# Side-chain replacements in an antibody Fv modelled against an excisionase-family protein

The starting design was an antibody Fv set against a largely helical surface of an excisionase-family DNA binding domain-containing protein from Rhodobacterales. All structures and effects on binding described here were computed, and none was measured.

Target sequence: MGKLLETPKELAERVGIPVSNVRYLIREDMLDHIFTAPGRRNPKIPQGAWERYVEKFTVKAAVSERPGAASGAN

Starting design: VH: QVQLVQSGAEVKKPGASVKVSCKASGYIFTDDFFHWVRQAPGQGLEWMGRIFISLGLTKYAPRLQDRVTMTRDTSTSTVYMELSSLRSEDTAVYYCARQDLYGEGGRLYWGQGTTVTVSS VL: DVVMTQSPLSLPVTLGQPASISCKSSQSLVDMFGINLLNWFQQRPGQSPRRLIYEASNRDSGVPDRFSGSGSGTDFTLKISRVEAEDVGVYYCMQSLKYPLTFGQGTRLEIK

Residues were numbered sequentially along each chain, not by an antibody convention. The heavy-chain loops covered target Y24, M30 and F57 and made backbone hydrogen bonds to S20 and N21. Light-chain CDR-L1 lay across target R23, I26, R27 and P43, and both chains reached target E28. Each round modified the best design so far, termed the incumbent, and was compared with it.

Round 1. The replacements were F to M at heavy-chain position 29 and G to D at light-chain position 34, where neither original residue had a stable target contact. The pair was predicted to be beneficial and was carried forward. Neither new residue engaged the target steadily, although heavy-chain T30 now met target V59 and light-chain F33 met target R27. The benefit may have been indirect and could not be assigned to either replacement.

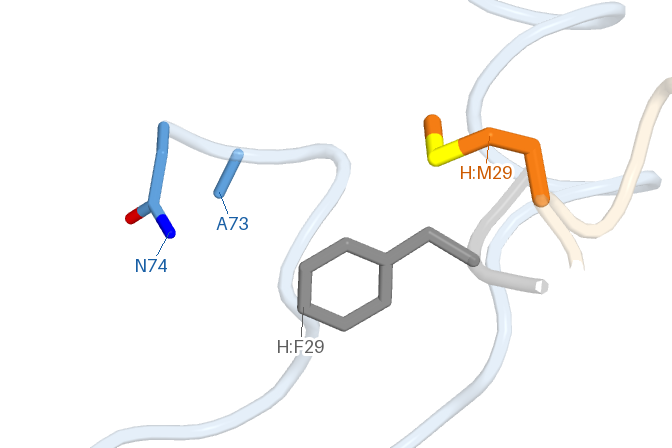
Heavy-chain F to M at position 29 with target A73 and N74, showing the old side chain in gray, the new one in orange and target residues in blue. Only one of the repeated predictions is pictured each time, with dashes for its possible hydrogen bonds; the description keeps to bonds found in a majority of the models.

Round 2. M to N at light-chain position 32 changed a CDR-L1 residue that rested against target R27, F35 and P43 and shared a backbone hydrogen bond with N42. This was predicted to be strongly deleterious, and the incumbent stood. Asparagine kept the bond and the P43 contact but lost R27 and F35, probably because it was too short and polar to span that surface.

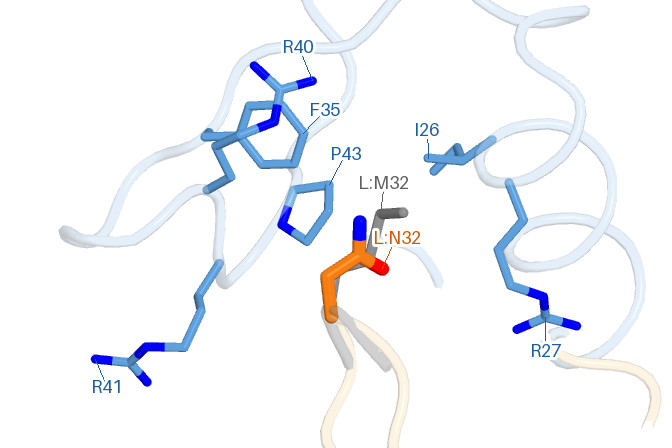
Light-chain M to N at position 32, with target R27, F35, P43 and neighbouring residues.

Round 3. In CDR-H1, F to V at heavy-chain position 33 removed a ring that touched target Y24, E28 and M30. The replacement was predicted to be helpful and entered the incumbent. Valine touched only Y24, while heavy-chain F52 gained target Y24 and E28 and left F57. The smaller residue may have let this neighbouring ring settle better, outweighing a lost hydrogen bond from heavy-chain Q99 to target Y24.

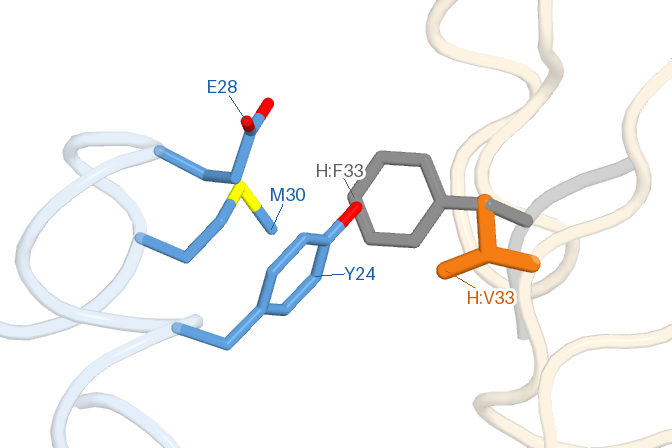
Heavy-chain F to V at position 33, with target Y24, E28 and M30.

Round 4. L to Q at light-chain position 37 altered a residue lying against target R27. The predicted effect was neutral, so leucine stayed. Glutamine preserved the contact and added a hydrogen bond to R27, while heavy-chain V33 lost target Y24. The new bond may only have repaid the cost of taking a polar group out of water.

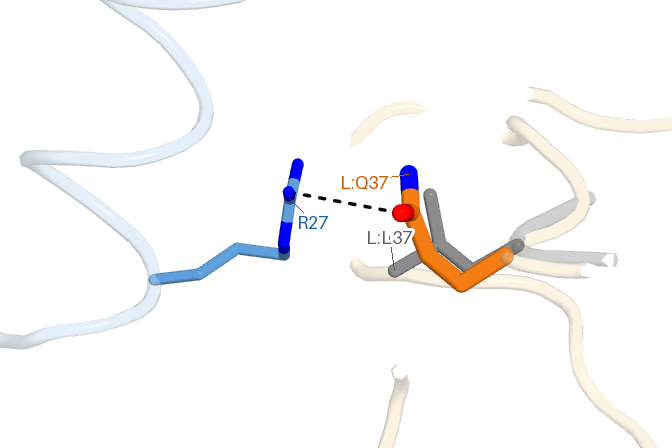
Light-chain L to Q at position 37, with target R27.

Round 5. Y to F at light-chain position 99 removed the hydroxyl from a CDR-L3 residue that both touched and hydrogen-bonded to target E28. It was predicted to be harmful and was not kept. The ring still met E28, which pointed to the missing hydrogen bond as the cause.

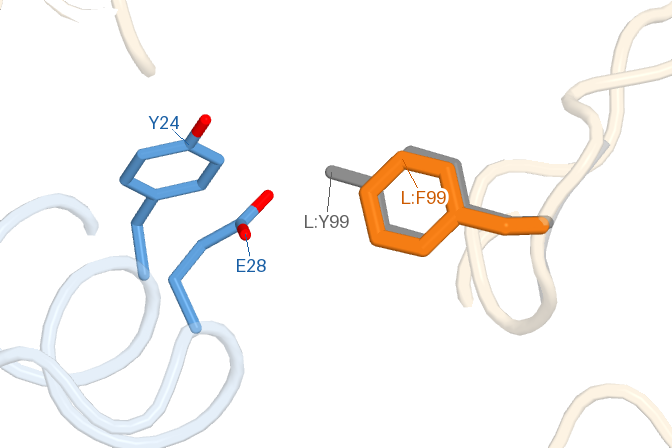
Light-chain Y to F at position 99, with target Y24 and E28.

Round 6. G to N at heavy-chain position 103 was combined with D to S at light-chain position 31. The glycine backbone had bonded to target N21, and the aspartate had formed a salt bridge with target R27. Predicted to be deleterious, the pair was dropped. Asparagine only grazed target P18 and S20, serine scarcely reached R27, and other heavy-chain contacts with M30, Y24 and N21 lapsed. Loss of the charge pair was a plausible cause, though it was not tested alone.

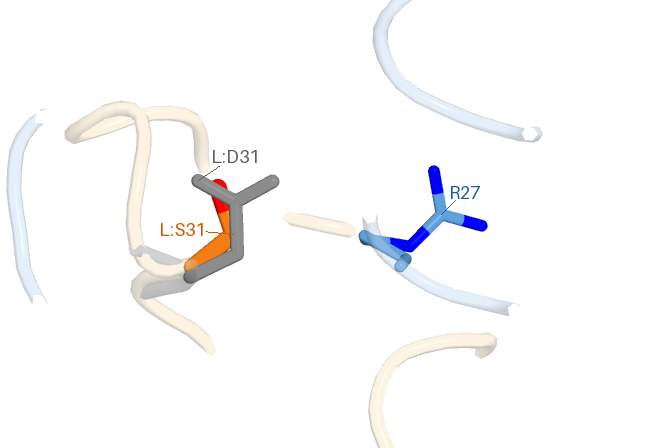
Light-chain D to S at position 31, with target R27.

Round 7. This round joined S to I at heavy-chain position 54 with E to N at light-chain position 55. In the incumbent, the serine touched target F57 and the glutamate formed a salt bridge with target R23. The combination was predicted to be harmful and was set aside. Isoleucine still met F57, asparagine had no lasting contact, and the Fv shifted, with heavy-chain E104 now pairing with R23. Losing the original bridge may have mattered, but the two effects could not be separated.

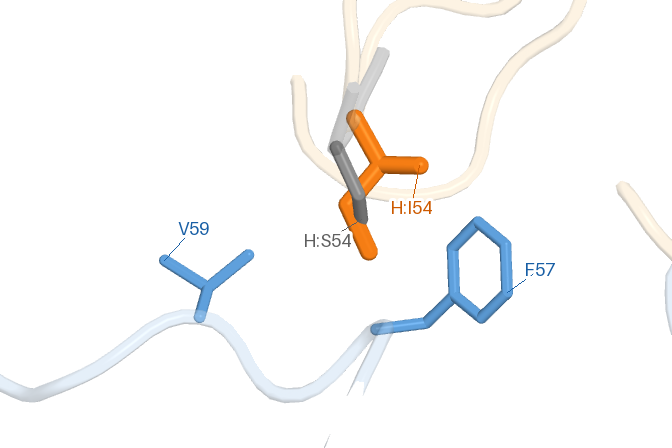
Heavy-chain S to I at position 54, with target F57 and V59.

Round 8. F to D at light-chain position 33 exchanged a ring nestled among target P8, R23, I26 and P43 for a small acid. The change was predicted to be deleterious, and phenylalanine remained. Aspartate formed a salt bridge with R23 but lost P8 and I26. Light-chain E55 also lost its own bridge to R23, and light-chain M32 its backbone bond to target N42. The new charge pair apparently displaced an existing one while sacrificing nonpolar contact.

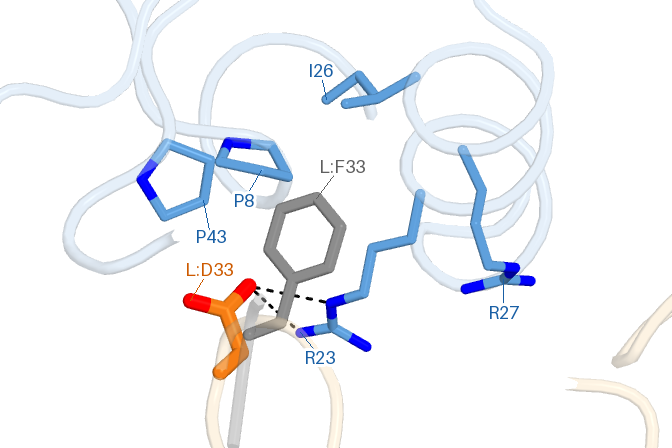
Light-chain F to D at position 33, with target P8, R23, I26, R27 and P43.

Round 9. F to Y at light-chain position 33 added a hydroxyl to the same ring, amid target P8, R23, I26 and P43. The incumbent was retained because this was predicted to be harmful. Tyrosine held R23 and P43 but not P8 or I26, suggesting that this nonpolar patch accommodated a polar group poorly.

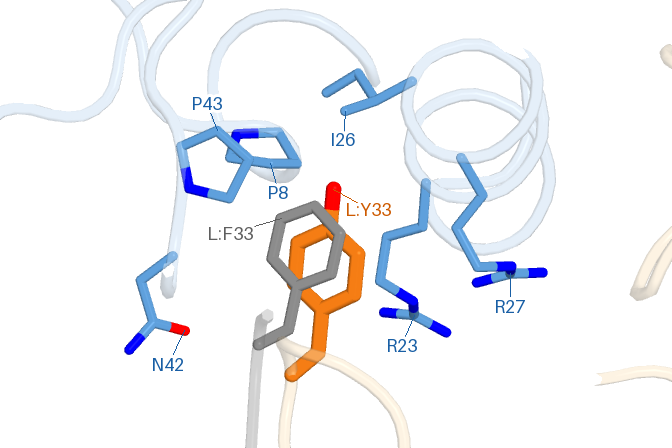
Light-chain F to Y at position 33, with target residues including P8, R23, I26 and P43.

Round 10. M to D at light-chain position 32 placed an acid where methionine had contacted target R27, F35 and P43. It was predicted to be deleterious and was discarded. Only the backbone bond to target N42 survived at this position. As with asparagine, a short polar side chain seemed unable to stand in for a long nonpolar one, even beside an arginine.

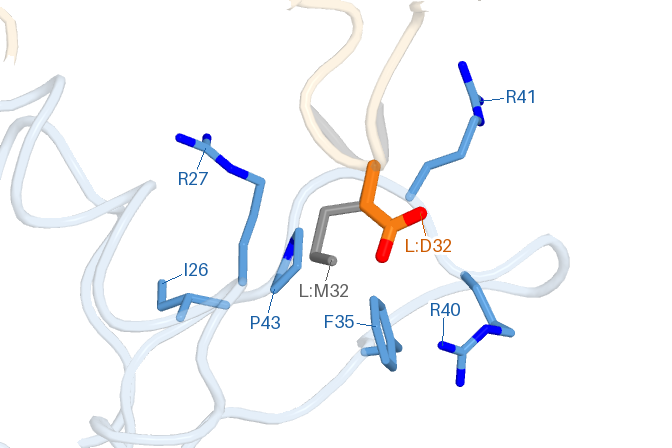
Light-chain M to D at position 32, with target R27, F35, P43 and neighbouring residues.

Round 11. In CDR-H3, G to Q at heavy-chain position 103 replaced the glycine whose backbone bonded to target N21. This was predicted to be beneficial, and the variant became the incumbent. Glutamine lost that bond and only brushed target P18 and S20, but adjacent heavy-chain E104 gained a hydrogen bond to S20. Several other contacts disappeared, so the benefit was not clearly explained. The result hinted that the light-chain replacement had been the liability in round 6.

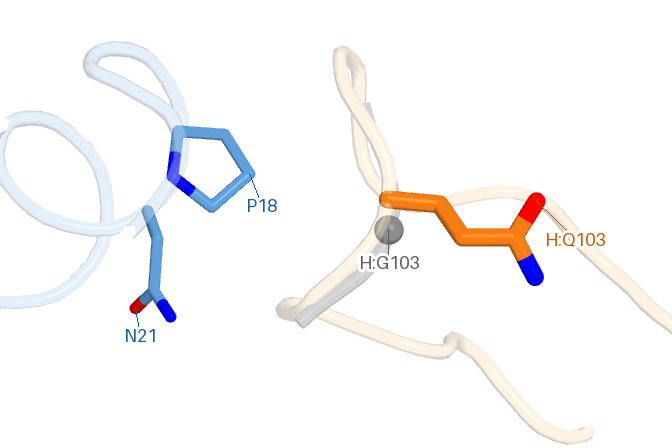
Heavy-chain G to Q at position 103, with target P18 and N21.

Round 12. The heavy-chain replacements were S to E at position 54 and L to V at position 101. Serine had touched target F57, while leucine had lain against N21 and Y24 and bonded to N21 through its backbone. Together they were predicted to be very harmful, and neither was kept. Both new side chains met the same partners, but the backbone bond vanished, as did the bond from heavy-chain E104 to target S20. Valine, branched close to the backbone, may have distorted CDR-H3, although a charge beside F57 could also have contributed.

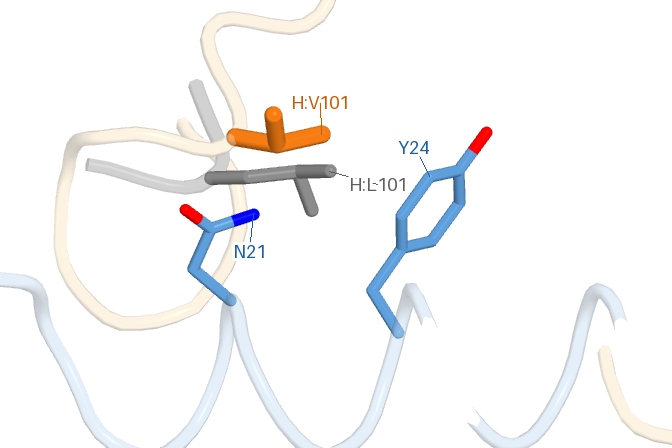
Heavy-chain L to V at position 101, with target N21 and Y24.

Round 13. G to I at heavy-chain position 105 changed a residue whose backbone bonded to target S20. The predicted effect was deleterious, and glycine stayed. Isoleucine made no stable contact, while heavy-chain Y102 lost target I17 and heavy-chain E104 lost its bond to S20. Its beta-branched side chain probably disfavored the loop shape needed there.

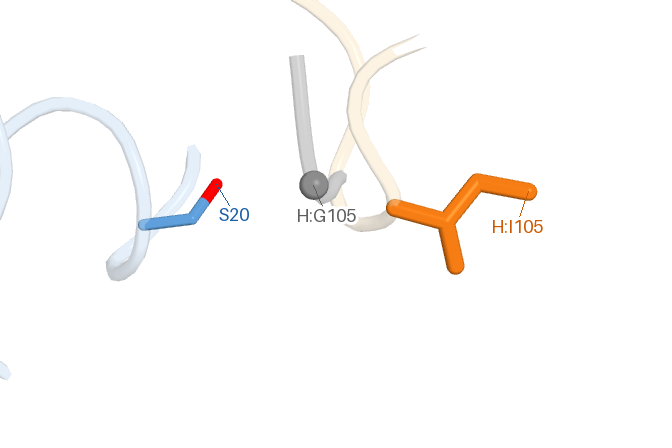
Heavy-chain G to I at position 105, with target S20.

Round 14. R to M at heavy-chain position 107 removed a CDR-H3 charge that had no steady partner on the target. This was predicted to be harmful and was not adopted. Methionine also stayed clear of the target. Elsewhere, heavy-chain contacts with target F57, Y24 and N21 appeared, and the bond from heavy-chain E104 to S20 was lost. These mixed changes did not explain the outcome.

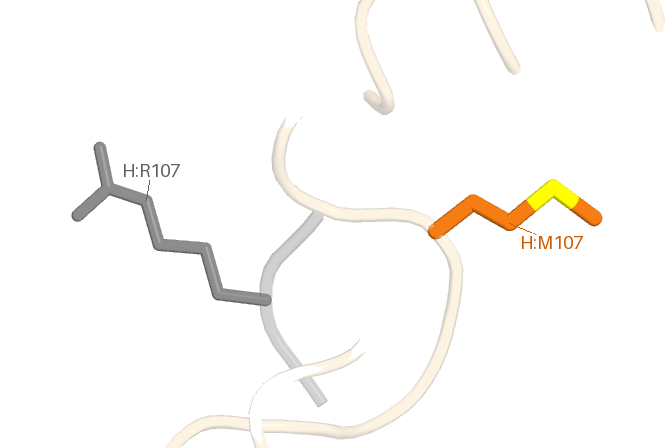
Heavy-chain R to M at position 107, with the old binder laid onto the new pose and no target residue near enough to draw.

Round 15. G to H at heavy-chain position 105 accompanied D to E at light-chain position 34. The glycine backbone bonded to target S20, and the aspartate had by now formed a salt bridge with target R41. The pair was predicted to be harmless but offered no advantage, leaving the incumbent unchanged. Both interactions persisted, and histidine also leaned against S20, although heavy-chain E104 lost its bond there. Position 105 thus seemed to tolerate a side chain if its backbone bond survived.

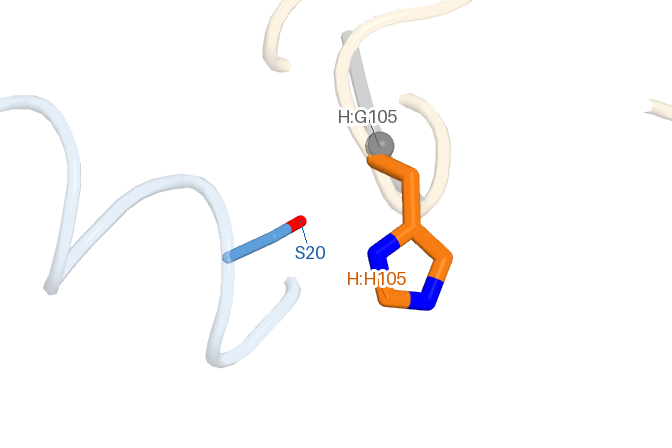
Heavy-chain G to H at position 105, with target S20.

Round 16. Y to F at heavy-chain position 102 removed the hydroxyl from a ring touching target I17. It was predicted to be neutral and was not carried forward. Phenylalanine made the same contact, implying that the ring was sufficient here, unlike at light-chain position 99.

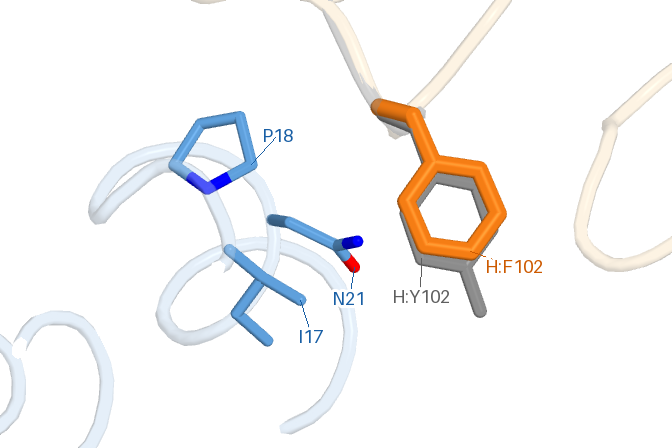
Heavy-chain Y to F at position 102, with target I17, P18 and N21.

Round 17. In CDR-H2, R to L at heavy-chain position 50 replaced a salt-bridge partner of target E28. The effect was predicted to be neutral, and the incumbent stood. Leucine had no lasting contact, but the Fv moved and heavy-chain F52 came against E28, perhaps compensating for the bridge.

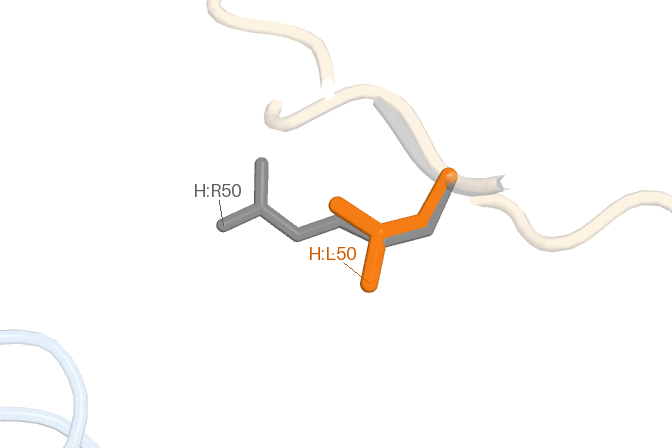
Heavy-chain R to L at position 50, with the old binder laid onto the new pose and no target residue near enough to draw.

The highest-ranked variant was that of round 11, carrying heavy-chain M29, V33 and Q103 and light-chain D34. Together these replacements were predicted to be strongly beneficial relative to the start, and the interface was modelled with confidence.

Final design: VH: QVQLVQSGAEVKKPGASVKVSCKASGYIMTDDVFHWVRQAPGQGLEWMGRIFISLGLTKYAPRLQDRVTMTRDTSTSTVYMELSSLRSEDTAVYYCARQDLYQEGGRLYWGQGTTVTVSS VL: DVVMTQSPLSLPVTLGQPASISCKSSQSLVDMFDINLLNWFQQRPGQSPRRLIYEASNRDSGVPDRFSGSGSGTDFTLKISRVEAEDVGVYYCMQSLKYPLTFGQGTRLEIK

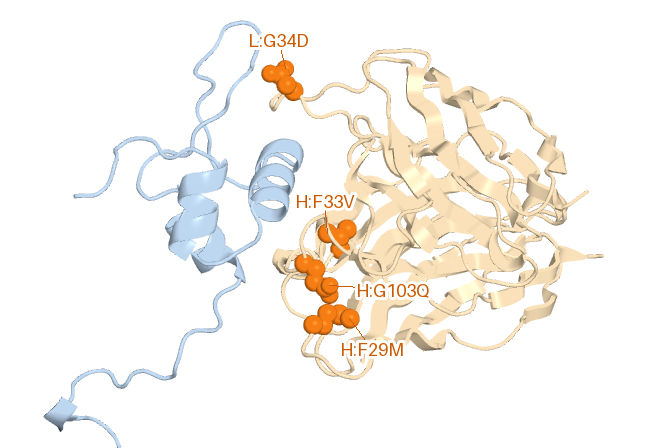
The whole final complex, with the target in pale blue, the binder in pale orange and side chains that differ from the start as orange spheres.

Overall, the predictions favored a nonpolar centre in light-chain CDR-L1, with M32 reaching target F35 and P43 and F33 covering target P8 and I26. Every more polar replacement tried at these two positions was predicted to be harmful. Around them, acidic light-chain residues 31, 34 and 55 paired with target R27, R41 and R23, respectively, although none was tested alone. Target E28 appeared to need the hydroxyl of light-chain Y99 more than the charge of heavy-chain R50.

On the heavy-chain side, the predictions preferred valine to phenylalanine at position 33, beside target Y24, and glutamine to glycine at 103, while either ring served at 102. They also favored keeping R107 and the backbone bonds from positions 101 and 105 to target N21 and S20. Beta-branched residues at those two positions appeared best avoided, with the clearer evidence at 105.